# A helical minibinder against dihydrofolate reductase

How can a small protein grip a surface that mixes oily side chains with charged, polar loops? Burying hydrocarbon is favorable, but every polar group stripped of water needs a new partner. That was the problem posed by this site on dihydrofolate reductase from Pseudomonadota.

The target sequence: MPIVSLIVARARNGVIGRDNQMPWHLPEDLRYFKRVTMGKPVIMGRNTWESLGKPLPGRDNIVVTRNANYHAAGALVVDSVETAIQRAKQLATEKNCEEIMIIGGAQIYREALPLVQRAYITEIDADIDGDAFFPTLEGNWQETARESHAPCEKNPYAYSFAVLERASA

The starting binder, two helices in 63 residues: NIKKKIKNFIIKFLIFLLRLLDYLREILEKKDNKKSKKLIKIVKKEYKYVYKKFVFFVLFGDP

Folding the sequences together gives this model.
């Protein structure tokens, strides 16, 4: 069965967004996002879908909204995170893909988190003002990978790409 | 090559605009008056526009 994963970038204080957008500008995180998610089904909420403006290429796009009449050209629209995960697993199995990706926003992360087995977290080493927060990771999680980066010309913040996996009991 | 240099310049320019708009928003939020509230709305609208361009240019442009 495909692994249920999420991918998120968060500030040290837990912020993941401001006014439905990321409050930092880190192209390397967006490139990392593309590398991790390419070829995998992606699940997102309506606000995230609308901030993208069109489907992410090379990935099956699934949009969660309670609006039965919502039209999202190029995406599969479903009314719950549970249904989204079921549909994403079906798509992944058909393509011999071993992973499906929850890509946000905050409400979708919150609803999906009890079912998530792996988390790709970009940690921005700064406290940043925002209005959306990543939920607390409940349960036992083990960091299995970390790639750390110093500030650079395009980004004044240090950041790390961390991978966490839910540990067995 | 020239394609990579142009792309990097565009990304740098978009980042500059986003940071400028963030800075303006912060200043205006501190003033907390009728004129600043109107300007905040404009700045947030422009931020959304530039942000969408930045994200799409990075995600859908040459990797």
């Amino acid at each position: 069965m495909p692994i249920v994963s999420l991918i998120v970038a968060r500030a040290r204080n837990g912020v993941i967004g401001r006014d439905n957008q990321m409050p930092w500008h880190l192209p390397e995180d967006l490139r990392y996002f593309k590398r991790v998610t390419m070829g995998k089904p992606v699940i997102m909420g309506r606000n995230t879908w609308e901030s993208l403006g069109k489907p992410l290429p090379g990935r099956d796009n699934i949009v969660v909204t309670r609006n039965a009449n919502y039209h999202a050209a190029g995406a599969l629209v479903v009314d719950s995170v549970e249904t989204a995960i079921q549909r994403a697993k079906q798509l992944a199995t058909e393509k011999n893909c071993e992973e499906i990706m929850i890509i946000g926003g905050a409400q979708i992360y919150r609803e999906a988190l009890p079912l998530v087995q792996r988390a790709y977290i970009t940690e921005i080493d700064a406290d940043i003002d925002g209005d959306a927060f990543f939920p607390t990771l409940e349960g036992n999680w083990q960091e299995t990978a970390r790639e750390s980066h110093a500030p650079c010309e395009k980004n004044p913040y240090a950041y790390s790409f961390a991978v966490l996996e839910r540990a067995s009991a | 090559n020239i394609k990579k240099k142009i792309k990097n310049f565009i990304i740098k320019f978009l980042i500059f605009l986003l940071r400028l708009l963030d800075y303006l928003r912060e200043i205006l939020e501190k003033k907390d008056n009728k004129k600043s509230k109107k300007l905040i709305k404009i700045v947030k609208k422009e931020y959304k526009y530039v942000y969408k361009k930045f994200v799409f240019f990075v995600l859908f442009g040459d990797p």

Every structure and every effect on binding described here came from computation, not experiment.

## The surface around the target's His25

Design 1 combined I15L, L18Q, R19V and L59I, and likely lost on binding against the starting binder. Originally, the binder's Ile15 and Leu18 lay against the target's His25, Arg19 hydrogen-bonded to the backbone of target Lys154, and Leu59 touched target Leu30. The variant could not be placed reliably, so the responsible substitution stayed unknown.

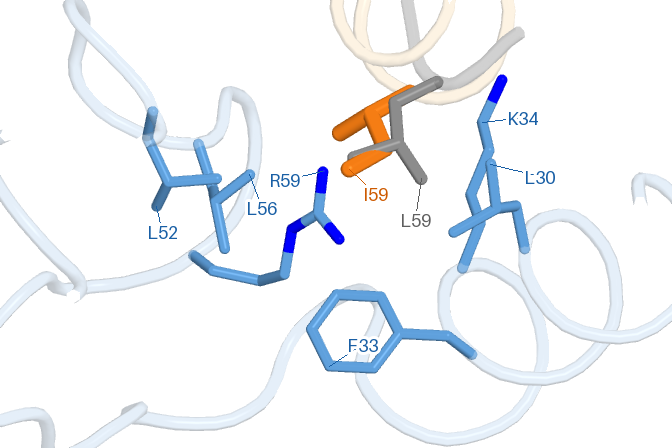
L59I near target Leu30, Phe33 and Leu56, with the old side chain gray, the new one orange and target residues blue. Only one of the repeated predictions is pictured each time, with dashes for its possible hydrogen bonds; a bond that most other predictions lack is treated as absent in the text.

Design 2 carried K12S, L18A and Y51T, and its predicted affinity rose sharply. On the binder's first helix, Ser12 gave up the lysine's salt bridge to target Glu153 but hydrogen-bonded to target Lys154, while Ala18 still reached target His25. On the second helix, Tyr51 had packed against target Gln21 and Met22 and bonded to the Met22 backbone. Thr51 kept touching Met22 and took over the hydrogen bond to His25 from binder Tyr47.

Now notice the binder's Phe54. Already against target His25, Pro27 and Leu30, it also reached Met22 and Leu26. Smaller neighbors may have let that ring settle in, though no substitution was tested alone. This became the running best.

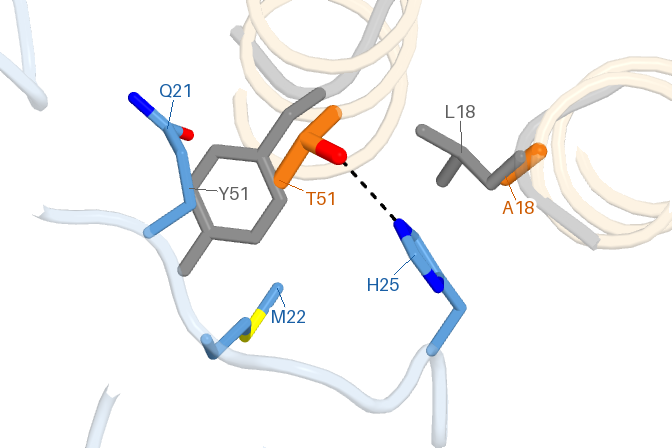
Y51T and L18A beside target Gln21, Met22 and His25.

With E26K and Y47F, design 3 seemed more tightly bound in the model. Phe47, lacking tyrosine's hydroxyl, kept its contact with target His25 and added Pro23, a good nonpolar partner for a ring. Binder Glu26 had made no steady contact and Lys26 only grazed target Asp129, but neighboring Arg25 gained a salt bridge to that aspartate. Removing a nearby negative charge plausibly helped. Both substitutions were carried forward.

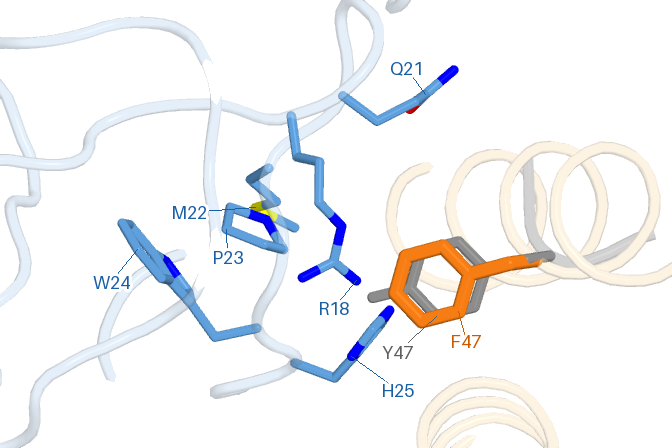
Y47F with target Gln21, Met22, Pro23 and His25.

For design 4, R25E with F54V, binding probably deteriorated severely. No dependable complex emerged, but we can see what was at stake. Glutamate would put a negative charge where binder Arg25 had paired with target Asp129, and valine could hardly cover the surface that Phe54 had. Either might explain the loss.

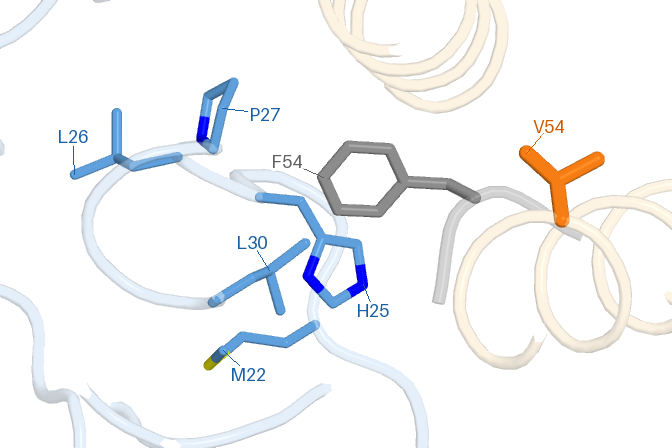
F54V with target Met22, His25, Leu26, Pro27 and Leu30.

## The binder's outer positions and the target's Leu30 patch

Design 5 introduced N1S, L24I and I27K, and its predicted affinity was about that of the running best. These positions, at the binder's N-terminus and on its first helix, made no lasting target contact before or after. The substitutions were not kept.

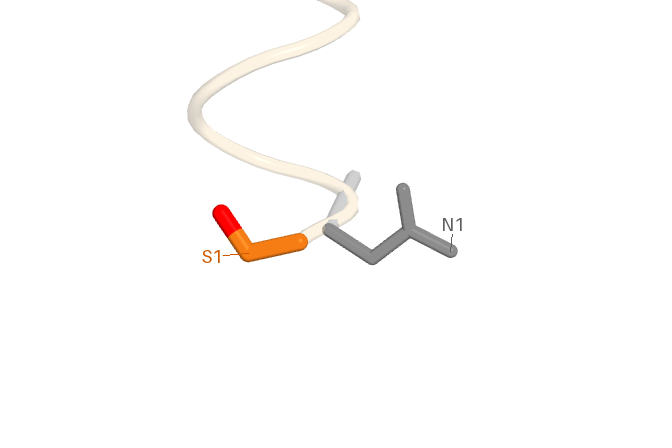
N1S, with no target residue close enough to draw.

Design 6, with I2L and L39I, likely tied on binding. Each substitution exchanged one hydrophobic isomer for another at a position that did not engage the target, and the running best stood.

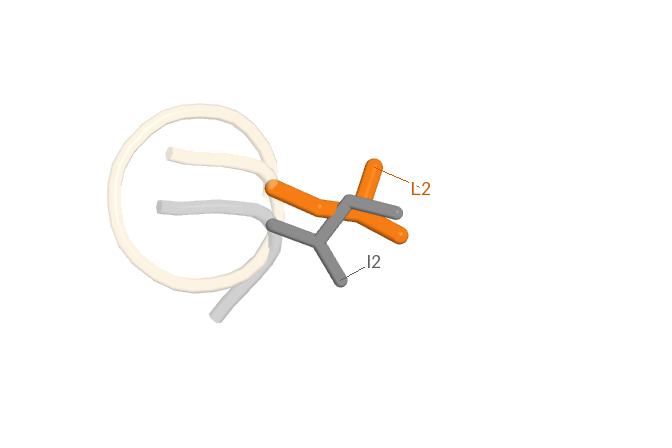
I2L, with no target residue within drawing range.

Design 7 carried F56A and L59A, and its computed affinity decreased. Near the end of the binder's second helix, Phe56 had rested on target Lys54, and Leu59 on target Leu30 and Phe33. Ala56 lost its contact. Ala59 kept only Leu30 of that pair, although its backbone hydrogen-bonded to target Arg59. That bond and some new packing nearby apparently could not replace the lost hydrophobic surface.

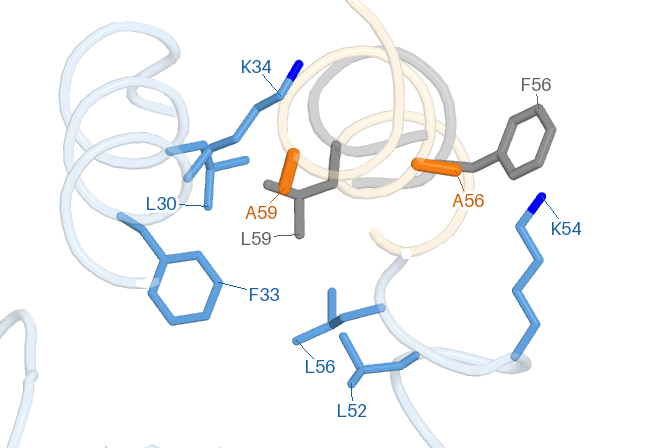
L59A and F56A near target Leu30, Phe33 and Lys54.

With N1S and F57T, the modelled complex of design 8 seemed just as tightly bound as the running best. Neither position held the target before or after, and a new contact between binder Val55 and target Leu30 made no evident difference. Although it sat among interface residues, Phe57 appeared dispensable.

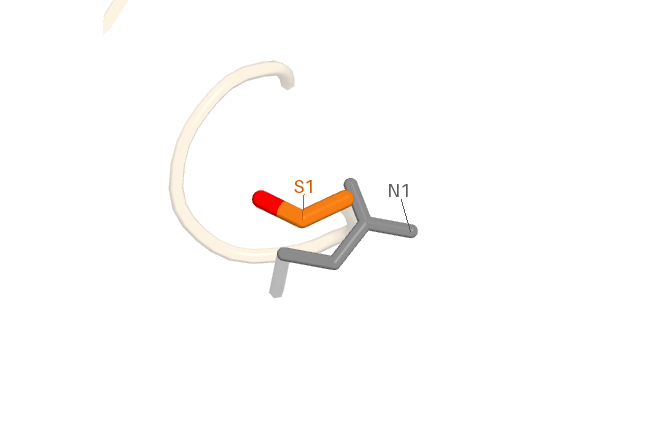
N1S, shown without any nearby target residue.

## The second helix, from the target's Asp19 to Pro57

For design 9, A18V with K48Q, binding probably weakened. Val18 still touched target His25, as alanine had. Binder Lys48 had lain along target Asp19 and Gln21 and hydrogen-bonded to the Asp19 backbone, whereas Gln48 retained only Gln21. Binder Phe47 also slipped off target Pro23. Either the bulkier valine or the loss of positive charge near an aspartate could have mattered.

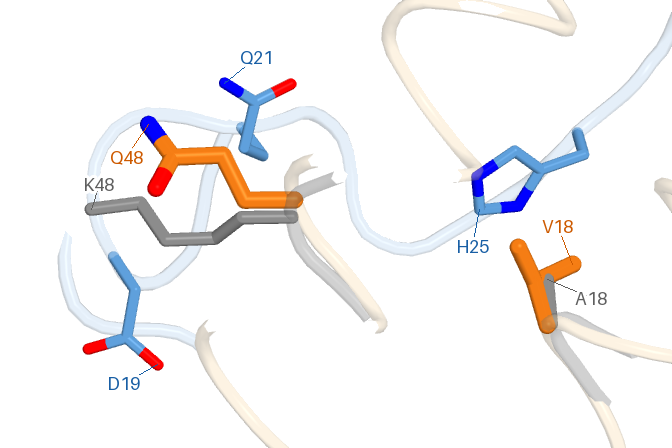
K48Q and A18V with target Asp19, Gln21 and His25.

Design 10 brought F47Y, T51K and F60Y, and its predicted affinity was lower than that of the running best. Yet every new side chain made hydrogen bonds to the target backbone: Tyr47 to Met22, Lys51 to Met22 and Trp24, and Tyr60 to Lys54. Tyr60 also preserved the phenylalanine's packing on target Lys54, Leu56 and Pro57.

So what was lost? Binder residue 47 left target Pro23, Phe54 withdrew from Met22 and Leu26, and Arg25 lost its salt bridge to Asp129. New hydrogen bonds must pay for displacing water, and these apparently did not offset the poorer fit.

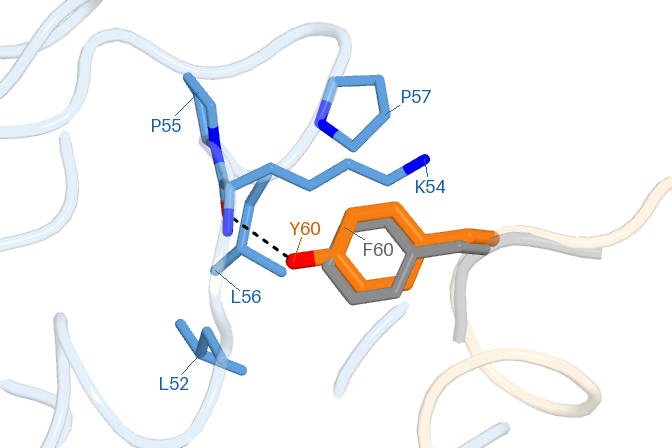
F60Y with target Lys54, Leu56 and Pro57.

Design 11, with K48N, F54L, L59F and F60I, likely lost heavily on binding. It removed the binder rings that had covered target Met22 through Leu30 and Lys54 through Pro57, enlarged the residue facing Phe33, and shortened the one reaching Asp19. No trustworthy pose resulted, so the causes could not be separated. Still, hydrophobic character alone did not seem sufficient at positions 54, 59 and 60.

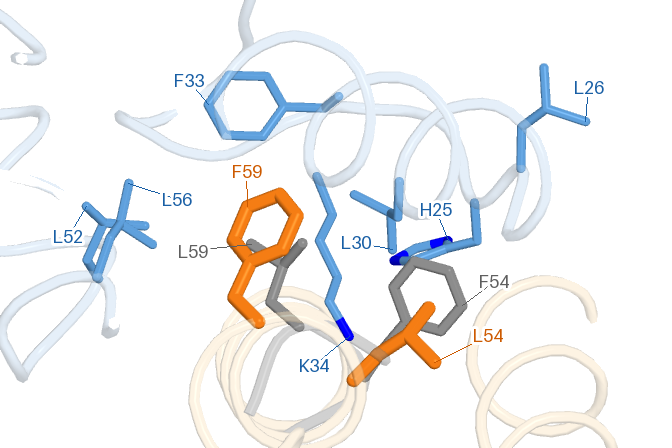
L59F and F54L near target His25, Leu26, Leu30 and Phe33.

Design 12 carried K48R and D62N, and its predicted affinity roughly matched that of the running best, which stayed in place. Binder residue 62 had no steady partner in either form. Arg48 kept target Gln21 but lost the lysine's contacts with Asp19. Those contacts were therefore probably not essential, which weakens them as an explanation for design 9.

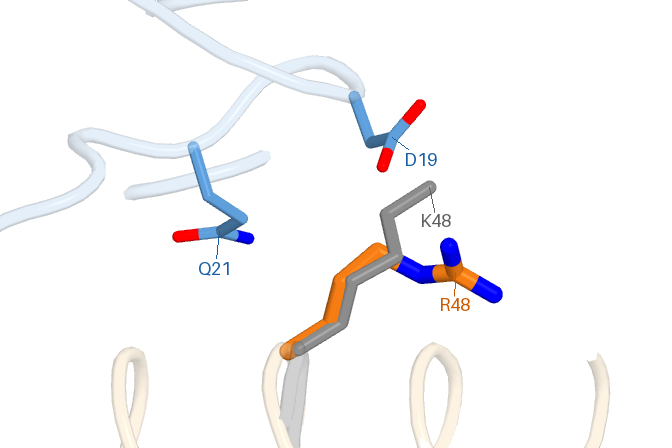
K48R beside target Asp19 and Gln21.

With K3Y, R19Q, F47K and K53A, design 13 seemed more loosely bound in the model. Binder positions 3 and 53 stayed clear of the target. Arg19 had bonded to the backbone of target Lys154 and packed on Pro156, but Gln19 merely brushed them. Lys47 likewise only skimmed target Pro23 and His25, probably a poor replacement for a flat ring. The salt bridge from binder Arg25 to target Asp129 also disappeared.

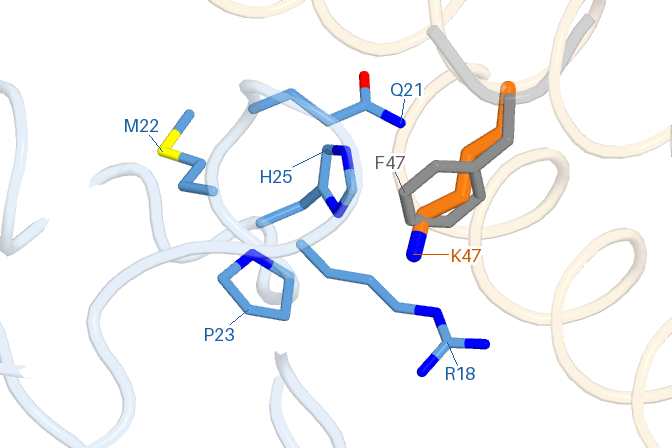
F47K with target Gln21, Pro23 and His25.

## The binder's periphery and its contact face

For design 14, combining N1S, F9K, K53A and G61L, binding probably improved. None of the new side chains held the target, and Leu61 even lost the glycine's faint contact with target Lys34. The contacts did not explain this gain. N1S had appeared in ties and K53A in a loss, and none of the four was isolated. Together they entered the running best.

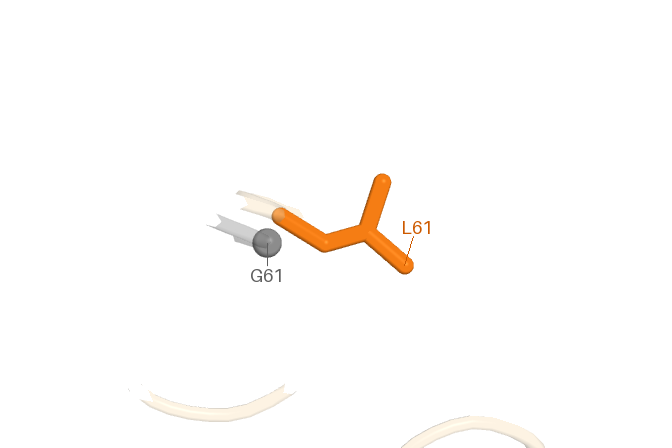
G61L, with no target residue near enough to show.

Design 15 introduced K44N and V58A, and its expected affinity fell below that of the new running best. Asn44 barely reached target Asp19, with which the lysine had formed a salt bridge. Val58 had packed on target Pro27 and Leu30, but Ala58 only grazed Leu30, and binder Leu59 lost that leucine too. Both charge pairing and nonpolar packing were reduced, so either could have been responsible.

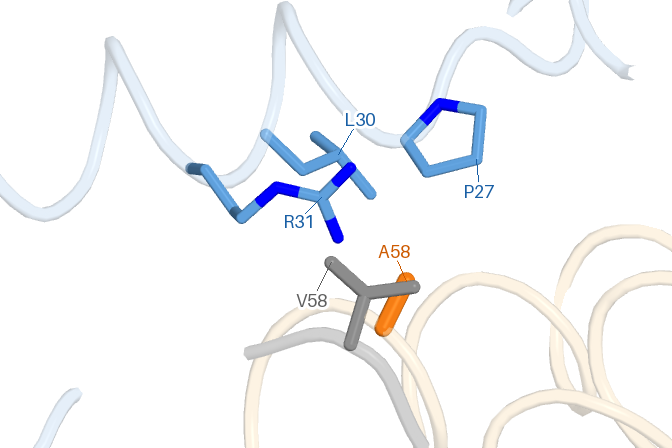
V58A near target Pro27, Leu30 and Arg31.

Design 16, with S12K, S36A, V50P and T51Y, likely lost by a wide margin. The model found no convincing placement. Binder Ser12 had only brushed target Lys154, but Thr51 had fitted against Gln21, Met22 and His25, hydrogen-bonding to the histidine. Restoring tyrosine may have crowded that spot. Positions 36 and 50 had not engaged the target, but proline lacks the backbone NH that a helix needs, so Pro50 could have distorted the binder itself.

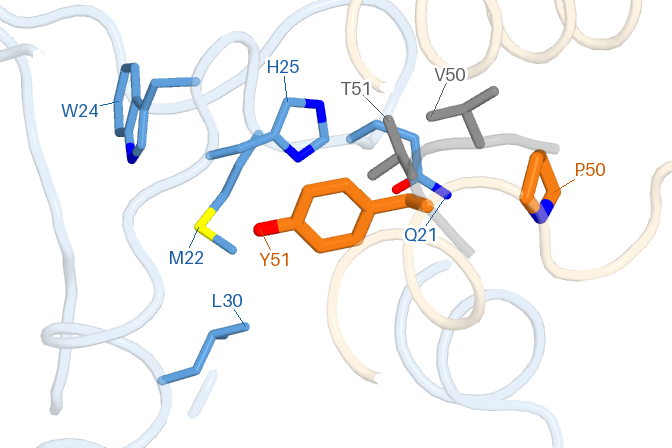
T51Y and V50P with target Gln21, Met22 and His25.

Design 17 carried I27K, K31A and K37R, and its predicted affinity was essentially unchanged. These helical positions on the binder had no stable target partners before or after, and the substitutions were not retained.

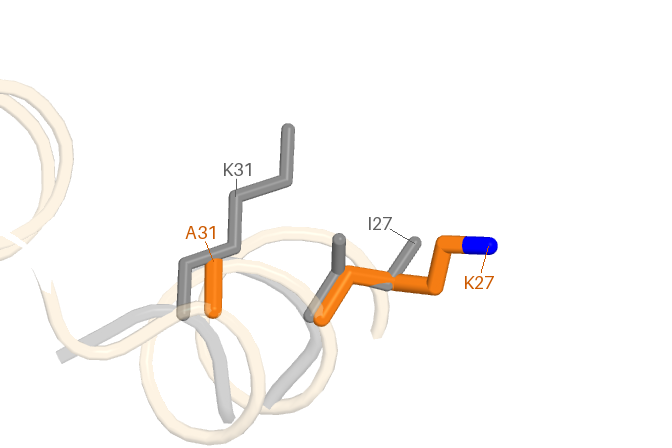
I27K and K31A, with no target residue close enough to draw.

## What this target wants from a binder

The overall best was design 14, predicted to bind far better than the start, with a confidently modelled interface. It accumulated N1S, F9K, K12S, L18A, E26K, Y47F, Y51T, K53A and G61L.

Its sequence: SIKKKIKNKIISFLIFLARLLDYLRKILEKKDNKKSKKLIKIVKKEFKYVTKAFVFFVLFLDP

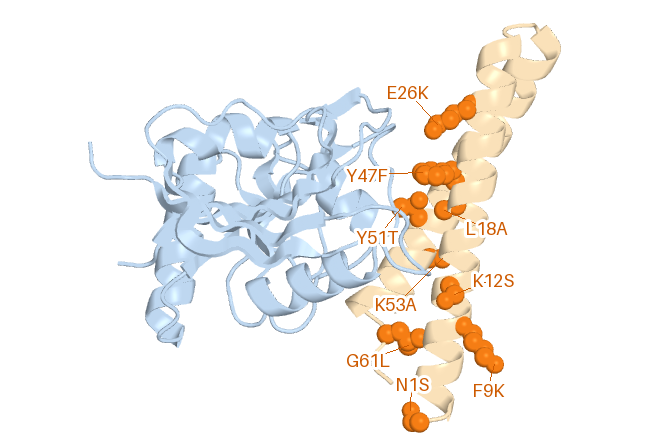
The final complex, with the target pale blue, the binder pale orange and side chains that differ from the start as orange spheres.

The predictions favored a nonpolar core centered on binder Phe54, spanning target Met22, His25, Leu26, Pro27 and Leu30. Binder Ile11, Ile15 and Val58 joined it at Pro27, Leu59 covered Leu30 and Phe33, and Phe60 met Lys54, Leu56 and Pro57. Around target His25, they favored small residues, Ala18 and the hydrogen-bonding Thr51, with Phe47 reaching Pro23.

At the rim, the favored design paired opposite charges: binder Asp22 with target Arg18, Arg25 with Asp129, Lys44 with Asp19, and Asp62 with Lys34. The last of these was not seen in earlier running bests, so it offered the least guidance.

Because substitutions always came in groups, these preferences remained inferences. The predictions argued against shrinking the core side chains, crowding positions 18 and 51, placing proline within the second helix, and trading close packing for extra hydrogen bonds.